# Minibinder mutations at the interface with an Amphritea atlantica ATPase

The target is the histidine kinase-, DNA gyrase B-, and HSP90-like ATPase from Amphritea atlantica.

Target sequence: MLRSEEQSDKERYQLIVDNEMLRISQIIDNATALMRGKPVDPWQYLSPATHLQSLYQQYQLRLTSTGCQLCVQTTLNDKYWYPKLAVELVLLNLLDNARKYAPGHLVTMAAGLEDNELFFSVNNCRQQAVDSPYAIAPAGLGLGLQTCQRLAAQFDGRLDMKMTDSGRHYKLYLPILKRDPPC

Starting binder sequence: MTKEEILEAWRNGEEGDVAELKELLEHFIEVLLRYPDPAEIDDPEDKVIIDAFLEIGAELEAEAQ

Computed backbone of the complex, before any changes:
């Protein structure tokens, strides 16, 4: 069955808009949860590896549908105190930026330890054998890098960026807290 | 912009609403960072933004149940 070009374009356009609304909804959900927790301790005791794998499962289809590959590279299985929702908000914004500015790239989420700091990273790297065929990259939901840096600073952390010929590398650093486990 | 207008934009979810919601969401995050305690918010526009996005968040939470 042949559809008119106008009808087919309208259906494709609506799918793009629906996908953008899903992203907005997820960021709202995370940010409002962070707001509701302000009179309560935002620091949670959890494994970065498990946390990143869960984020991978939530977002892999979204990124691959826009031409990016997402993978998780971390062996940090121990548990740490860190602000779960704030980290998710920063990482979501970095993933959205990678989709917007680097379609067709490999995007790697990782976590680790560096100089007695906990870090989370998002790196995009251009794959040499892959052209980006996506002429229509949707406008990203761009929380500014400055906003993410201010969010990191709220929890005594920082967000660093490094640009290379092959891509961009973002690292969120957080202090390692010495607290007793919650139970 | 009023709380009702923000909620309408979110519920409609059309192209023009998407761009507007992105700008409003950045404003919401900035208010979140400015006020460690939400009870301290005294700017009327900041209160409207907070109230609207908290209601959206509550609706999203209810839908996930």
């Amino acid at each position: 069955m042949l559809r008119s070009e106008e009808q087919s374009d309208k259906e494709r356009y609506q799918l793009i808009v629906d996908n953008e609304m899903l992203r907005i909804s997820q960021i709202i959900d995370n940010a409002t949860a962070l707001m509701r927790g302000k009179p309560v301790d935002p620091w949670q005791y959890l494994s970065p590896a498990t946390h990143l794998q869960s984020l991978y499962q939530q977002y892999q289809l979204r990124l691959t549908s826009t031409g990016c590959q997402l993978c998780v590279q971390t062996t940090l299985n121990d548990k740490y105190w860190y602000p779960k929702l704030a980290v998710e908000l920063v990482l979501l914004n970095l993933l959205d930026n990678a989709r917007k500015y680097a379609p067709g790239h490999l995007v790697t989420m990782a976590a680790g330890l560096e100089d007695n700091e906990l870090f989370f990273s998002v790196n995009n790297c251009r794959q040499q054998a892959v052209d980006s065929p996506y002429a229509i990259a949707p406008a990203g939901l761009g929380l500014g890098l400055q906003t993410c840096q201010r969010l990191a600073a709220q929890f005594d952390g920082r967000l660093d960026m490094k640009m290379t010929d092959s891509g961009r590398h973002y690292k969120l650093y957080l202090p390692i807290l010495k607290r007793d486990p919650p139970c | 912009m009023t709380k009702e207008e923000i909620l309408e934009a979110w519920r409609n979810g059309e192209e023009g609403d998407v761009a507007e919601l992105k700008e409003l969401l950045e404003h919401f995050i900035e208010v979140l960072l400015r006020y460690p305690d939400p009870a301290e918010i005294d700017d009327p526009e900041d209160k409207v933004i907070i109230d609207a996005f908290l209601e959206i968040g509550a609706e999203l939470e209810a839908e996930a149940q």

All structures and binding outcomes described here come from computation, not from measurement.

## Binder helix 3 and the end of helix 2

Trial 1 introduces Ile50→Phe and Gly57→Tyr into the binder, and computed binding goes down sharply. Ile50 originally rests against target Met35, while Gly57 just reaches target Ile28, Thr32 and Arg36. Two added rings may crowd this face of helix 3, but the variant cannot be placed reliably and neither mutation is tested alone. The starting design is kept.

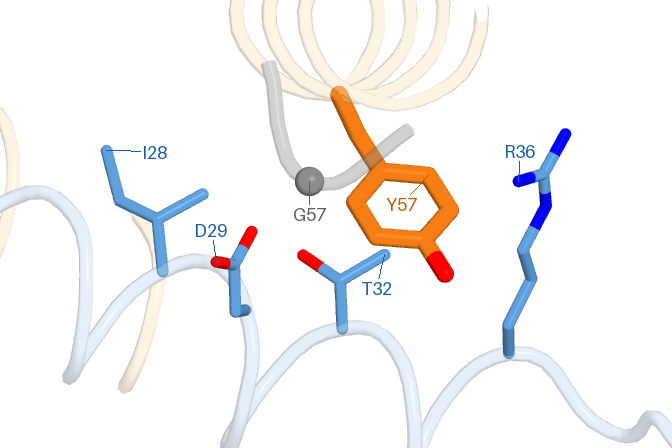
Gly57→Tyr near target Ile28, Asp29, Thr32 and Arg36, with the old side chain gray, the new one orange and target residues blue. These views use one predicted model apiece and draw its polar contacts as dashes; only those that persist from model to model count as bonds in the text.

In trial 2, Leu33→Ile is predicted to be harmless but no improvement. Leucine lies against target Arg150 and Leu151, whereas isoleucine keeps only Leu151. Binder Lys22 also loses its contacts with target Gly140 and Leu141. These losses appear to cost little, and the starting design stays.

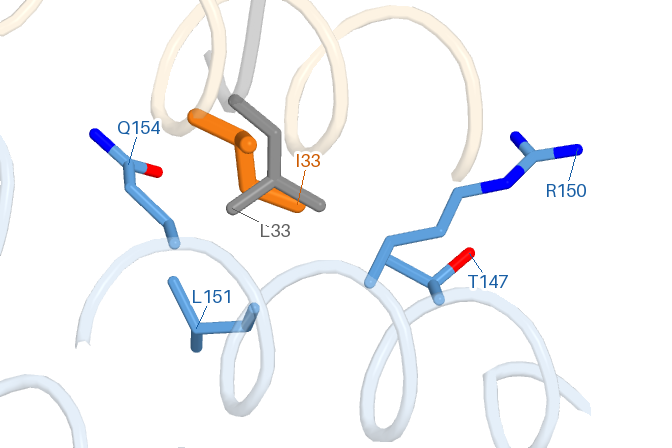
Leu33→Ile beside target Thr147, Arg150, Leu151 and Gln154.

## The binder's first loop and helix 2

Trial 3 combines Glu14→Tyr with Glu26→Lys, and the pair is predicted to stabilize the complex. Glu14 only grazes target Val17, but the tyrosine packs against target Met21, a suitably nonpolar partner for a ring. Position 26 gives up its packing on target Leu143 and lightly touches target Gly140 and Leu141. Elsewhere, binder Leu33 gains a backbone hydrogen bond to target Gln154. The credit cannot be divided, and both mutations enter the best design so far.

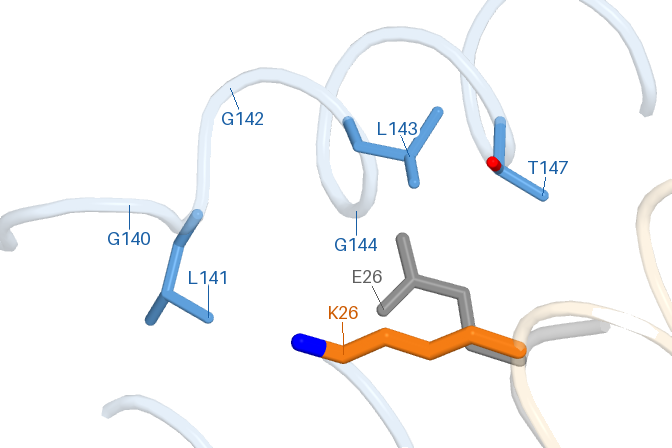
Glu26→Lys beside target Gly140, Leu141, Gly142, Leu143, Gly144 and Thr147.

With Leu21→Ile and Leu33→Ile in trial 4, computed binding is essentially unchanged. Binder Leu21 lies against target Met21 and Ile24, while its replacement only brushes Ile24. Ile33 preserves leucine's packing on target Thr147, Arg150 and Leu151 and the bond to Gln154, suggesting that this site accepts either shape. Neither mutation is retained.

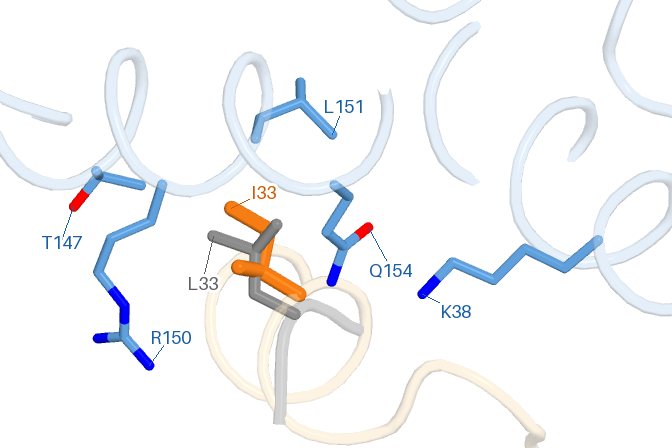
Leu33→Ile with target Lys38, Thr147, Arg150, Leu151 and Gln154.

Glu15→Phe, in trial 5, is predicted to be very harmful and is discarded. The glutamate makes only glancing contact with target Tyr13 and Val17, and the variant has no dependable binding position. The old contacts do not explain so large a loss, although a bulky nonpolar ring might disturb the loop.

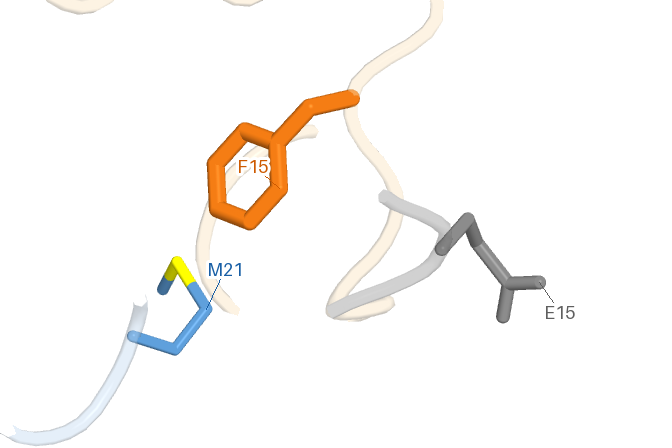
Glu15→Phe near target Met21, with the variant laid onto the earlier design's pose.

In trial 6, Glu15→Gln leaves computed binding about where it was. Glutamine still skims target Tyr13 but no longer Val17. Together with trial 5, this suggests that position 15 needs no negative charge and suits a flexible polar side chain better than an aromatic one. Glu15 stays.

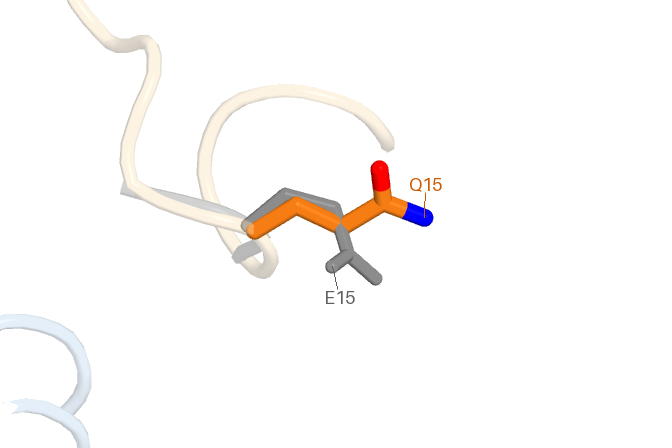
Gly-sized or larger neighbours aside, Glu15→Gln is shown alone, as no target residue is close enough to be drawn.

Trial 7 pairs Gly13→Pro with Leu33→Val, and computed binding goes up. Where glycine scarcely reaches target Val17 and Met21, proline packs against both, and its ring may also stiffen the loop. Binder Tyr14 leaves target Met21 as binder Trp10 gains contact with it. The smaller Val33 keeps all of leucine's partners. The new contacts point toward proline, but neither mutation is isolated, and both are carried forward.

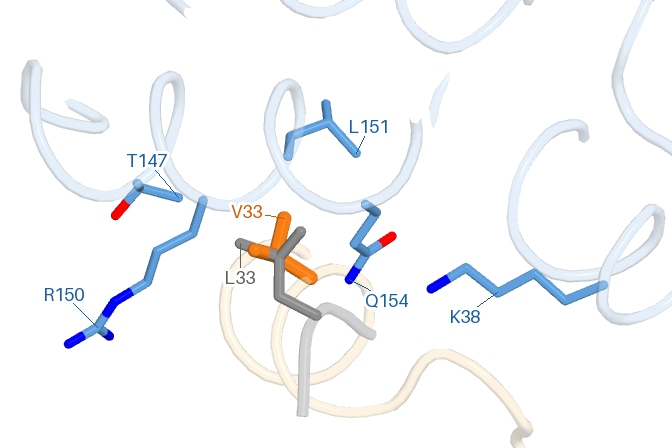
Leu33→Val with target Lys38, Thr147, Arg150, Leu151 and Gln154.

## Contacts with the target's Tyr13–Arg36 helix and its neighbours

In trial 8, Pro13→Lys and Leu60→Thr are predicted to destabilize the complex severely. Before the change, Pro13 covers target Val17 and Met21, and Leu60 meets target Ser25, Ile28 and Asp29. A charged chain and a short polar one plausibly replace that nonpolar packing poorly, though the variant's placement is too uncertain to show this. Both are dropped.

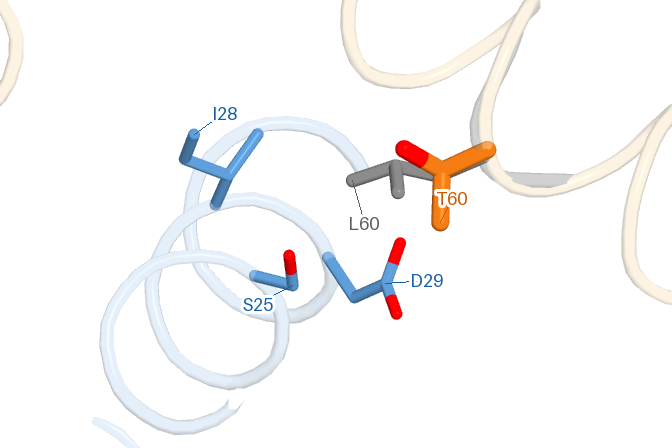
Leu60→Thr near target Ser25, Ile28 and Asp29, with the variant laid onto the earlier design's pose.

Trial 9 makes the single mutation Lys22→Tyr, and computed binding goes up sharply. Lysine forms a salt bridge with target Glu20, packs on target Ile24 and hydrogen-bonds to the backbone of target Ala139, but it also sits near the like charge of target Arg23. Tyrosine hydrogen-bonds to Glu20 and packs against Glu20, Ile24 and the target loop at Ala139, Gly140 and Leu141. The gain probably comes from broader packing and relief of charge repulsion while a polar link is preserved. This becomes the best design so far.

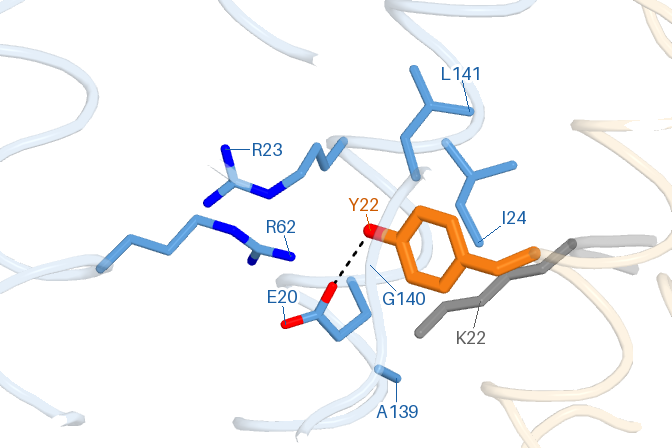
Lys22→Tyr among target Glu20, Arg23, Ile24, Arg62, Ala139, Gly140 and Leu141.

Tyr14→Phe and Ile56→Asn, in trial 10, are predicted to be strongly harmful and are not kept. Binder Tyr14 by now packs on target Gln14, Val17 and Asp18, with a hydrogen bond to Asp18 and a backbone one to target Tyr13. Ile56 has only marginal contact with target Ile28. Losing the tyrosine hydroxyl could matter, as could a polar asparagine in helix 3, but no reliable complex emerges to distinguish them.

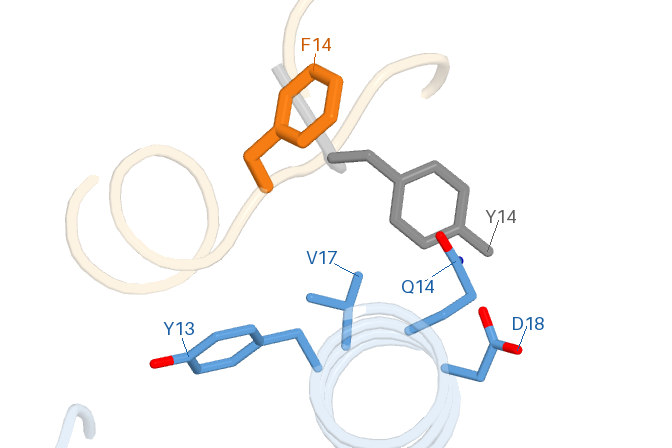
Tyr14→Phe beside target Tyr13, Gln14, Val17 and Asp18.

In trial 11, Tyr22→Trp with Leu60→Tyr is predicted to destabilize the complex. Tryptophan keeps tyrosine's partners, including the hydrogen bond to target Glu20, and adds target Arg23 and Ile27. Position 60 contacts target Ser25 before and after. The contacts do not account for the decline, and the best design so far is unchanged.

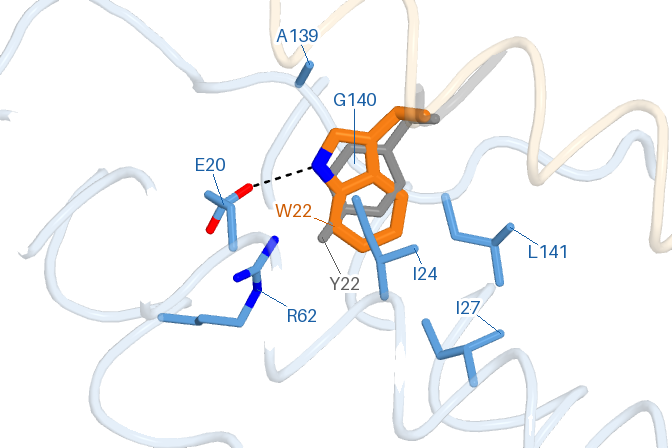
Tyr22→Trp among target Glu20, Ile24, Ile27, Arg62, Ala139, Gly140 and Leu141.

Trial 12 brings Val33→Gln and Pro36→Ala, and computed binding goes down steeply. Glutamine retains target Leu151 but loses Thr147, Arg150 and the backbone bond to Gln154. Pro36 lightly touches target Arg36 and Gln154, while alanine has no lasting partner. Binder Leu32 and Tyr35 also let go of target Arg36. A polar residue at 33, a looser loop, or both may unseat this end of helix 2. The pair is rejected.

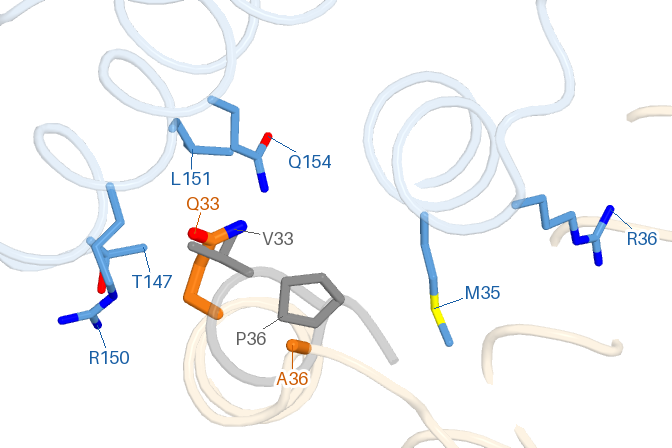
Val33→Gln and Pro36→Ala with target Met35, Arg36, Thr147, Arg150, Leu151 and Gln154.

Tyr22→Arg alone, in trial 13, is predicted to destabilize the complex greatly. Arginine restores a salt bridge with target Glu20 and keeps target Ile24, but loses the target's Ala139–Leu141 loop. Binder Tyr14 also detaches from target Tyr13, Gln14 and Val17. As with lysine, charge pairing seems a poor substitute for tyrosine's packing, and Tyr22 stays.

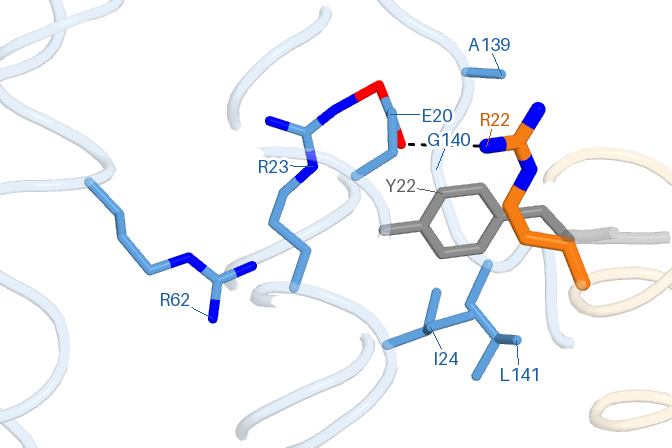
Tyr22→Arg among target Glu20, Arg23, Ile24, Arg62, Ala139, Gly140 and Leu141.

For Tyr14→Phe with Leu60→Phe in trial 14, computed binding goes down. Phe14 holds none of tyrosine's contacts steadily, consistent with the hydroxyl anchoring the ring at target Asp18. Phe60 adds target Leu22 and Asp29 to the existing Ser25 contact, while binder Trp10 loses target Ile28. Either mutation could contribute, and neither is adopted.

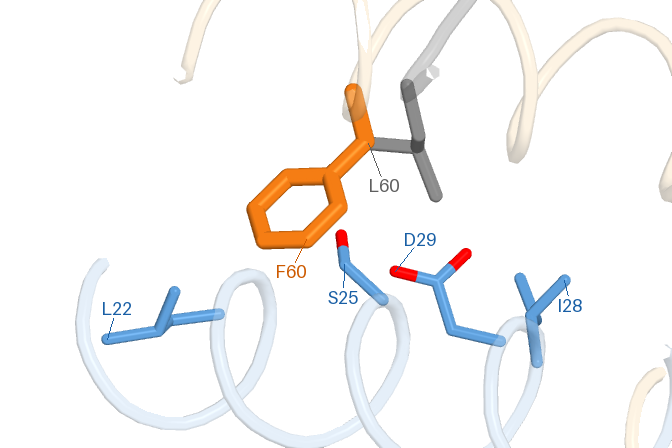
Leu60→Phe beside target Leu22, Ser25, Ile28 and Asp29.

In trial 15, Pro13→Ile and Leu21→Phe are predicted to be highly harmful. Ile13 keeps target Met21 but loses target Val17, and position 21 trades target Met21 for Ile24. Binder Tyr14 shifts toward Met21, away from target Tyr13 and Gln14. The larger side chains may displace the first loop, and both are discarded.

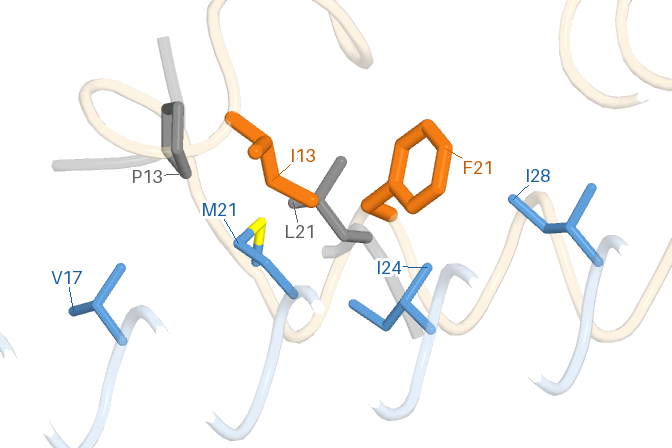
Pro13→Ile and Leu21→Phe with target Val17, Met21, Ile24 and Ile28.

## The resulting interface

The best design overall comes from trial 9 and carries Gly13→Pro, Glu14→Tyr, Lys22→Tyr, Glu26→Lys and Leu33→Val. Its computed binding is far above that of the start, and its interface is modelled with confidence.

Final binder sequence: MTKEEILEAWRNPYEGDVAELYELLKHFIEVLVRYPDPAEIDDPEDKVIIDAFLEIGAELEAEAQ

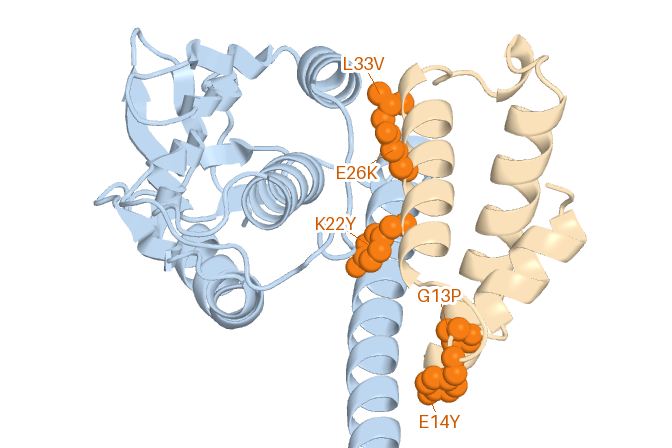
The whole final complex, with the target pale blue, the binder pale orange and side chains that differ from the start as orange spheres.

The predictions favor nonpolar cover along target Val17, Met21, Ile24 and Ile28, supplied by binder Trp10, Pro13, Val18, Leu21, Leu25 and Phe53. The clearest preference is for tyrosine at binder position 22, where it links target Glu20 to the Ala139–Leu141 loop and outperforms both lysine and arginine. Paired mutations more tentatively favor proline at 13 and a hydroxyl-bearing ring at 14, facing target Asp18. At binder position 33, valine, leucine and isoleucine all fit against target Thr147, Arg150 and Leu151.

The predictions argue against a positive charge at binder position 22 and phenylalanine at 15. With less certainty, since these changes come only in pairs, they also disfavor glutamine at 33, added aromatic bulk on helix 3 and the replacement of Leu60.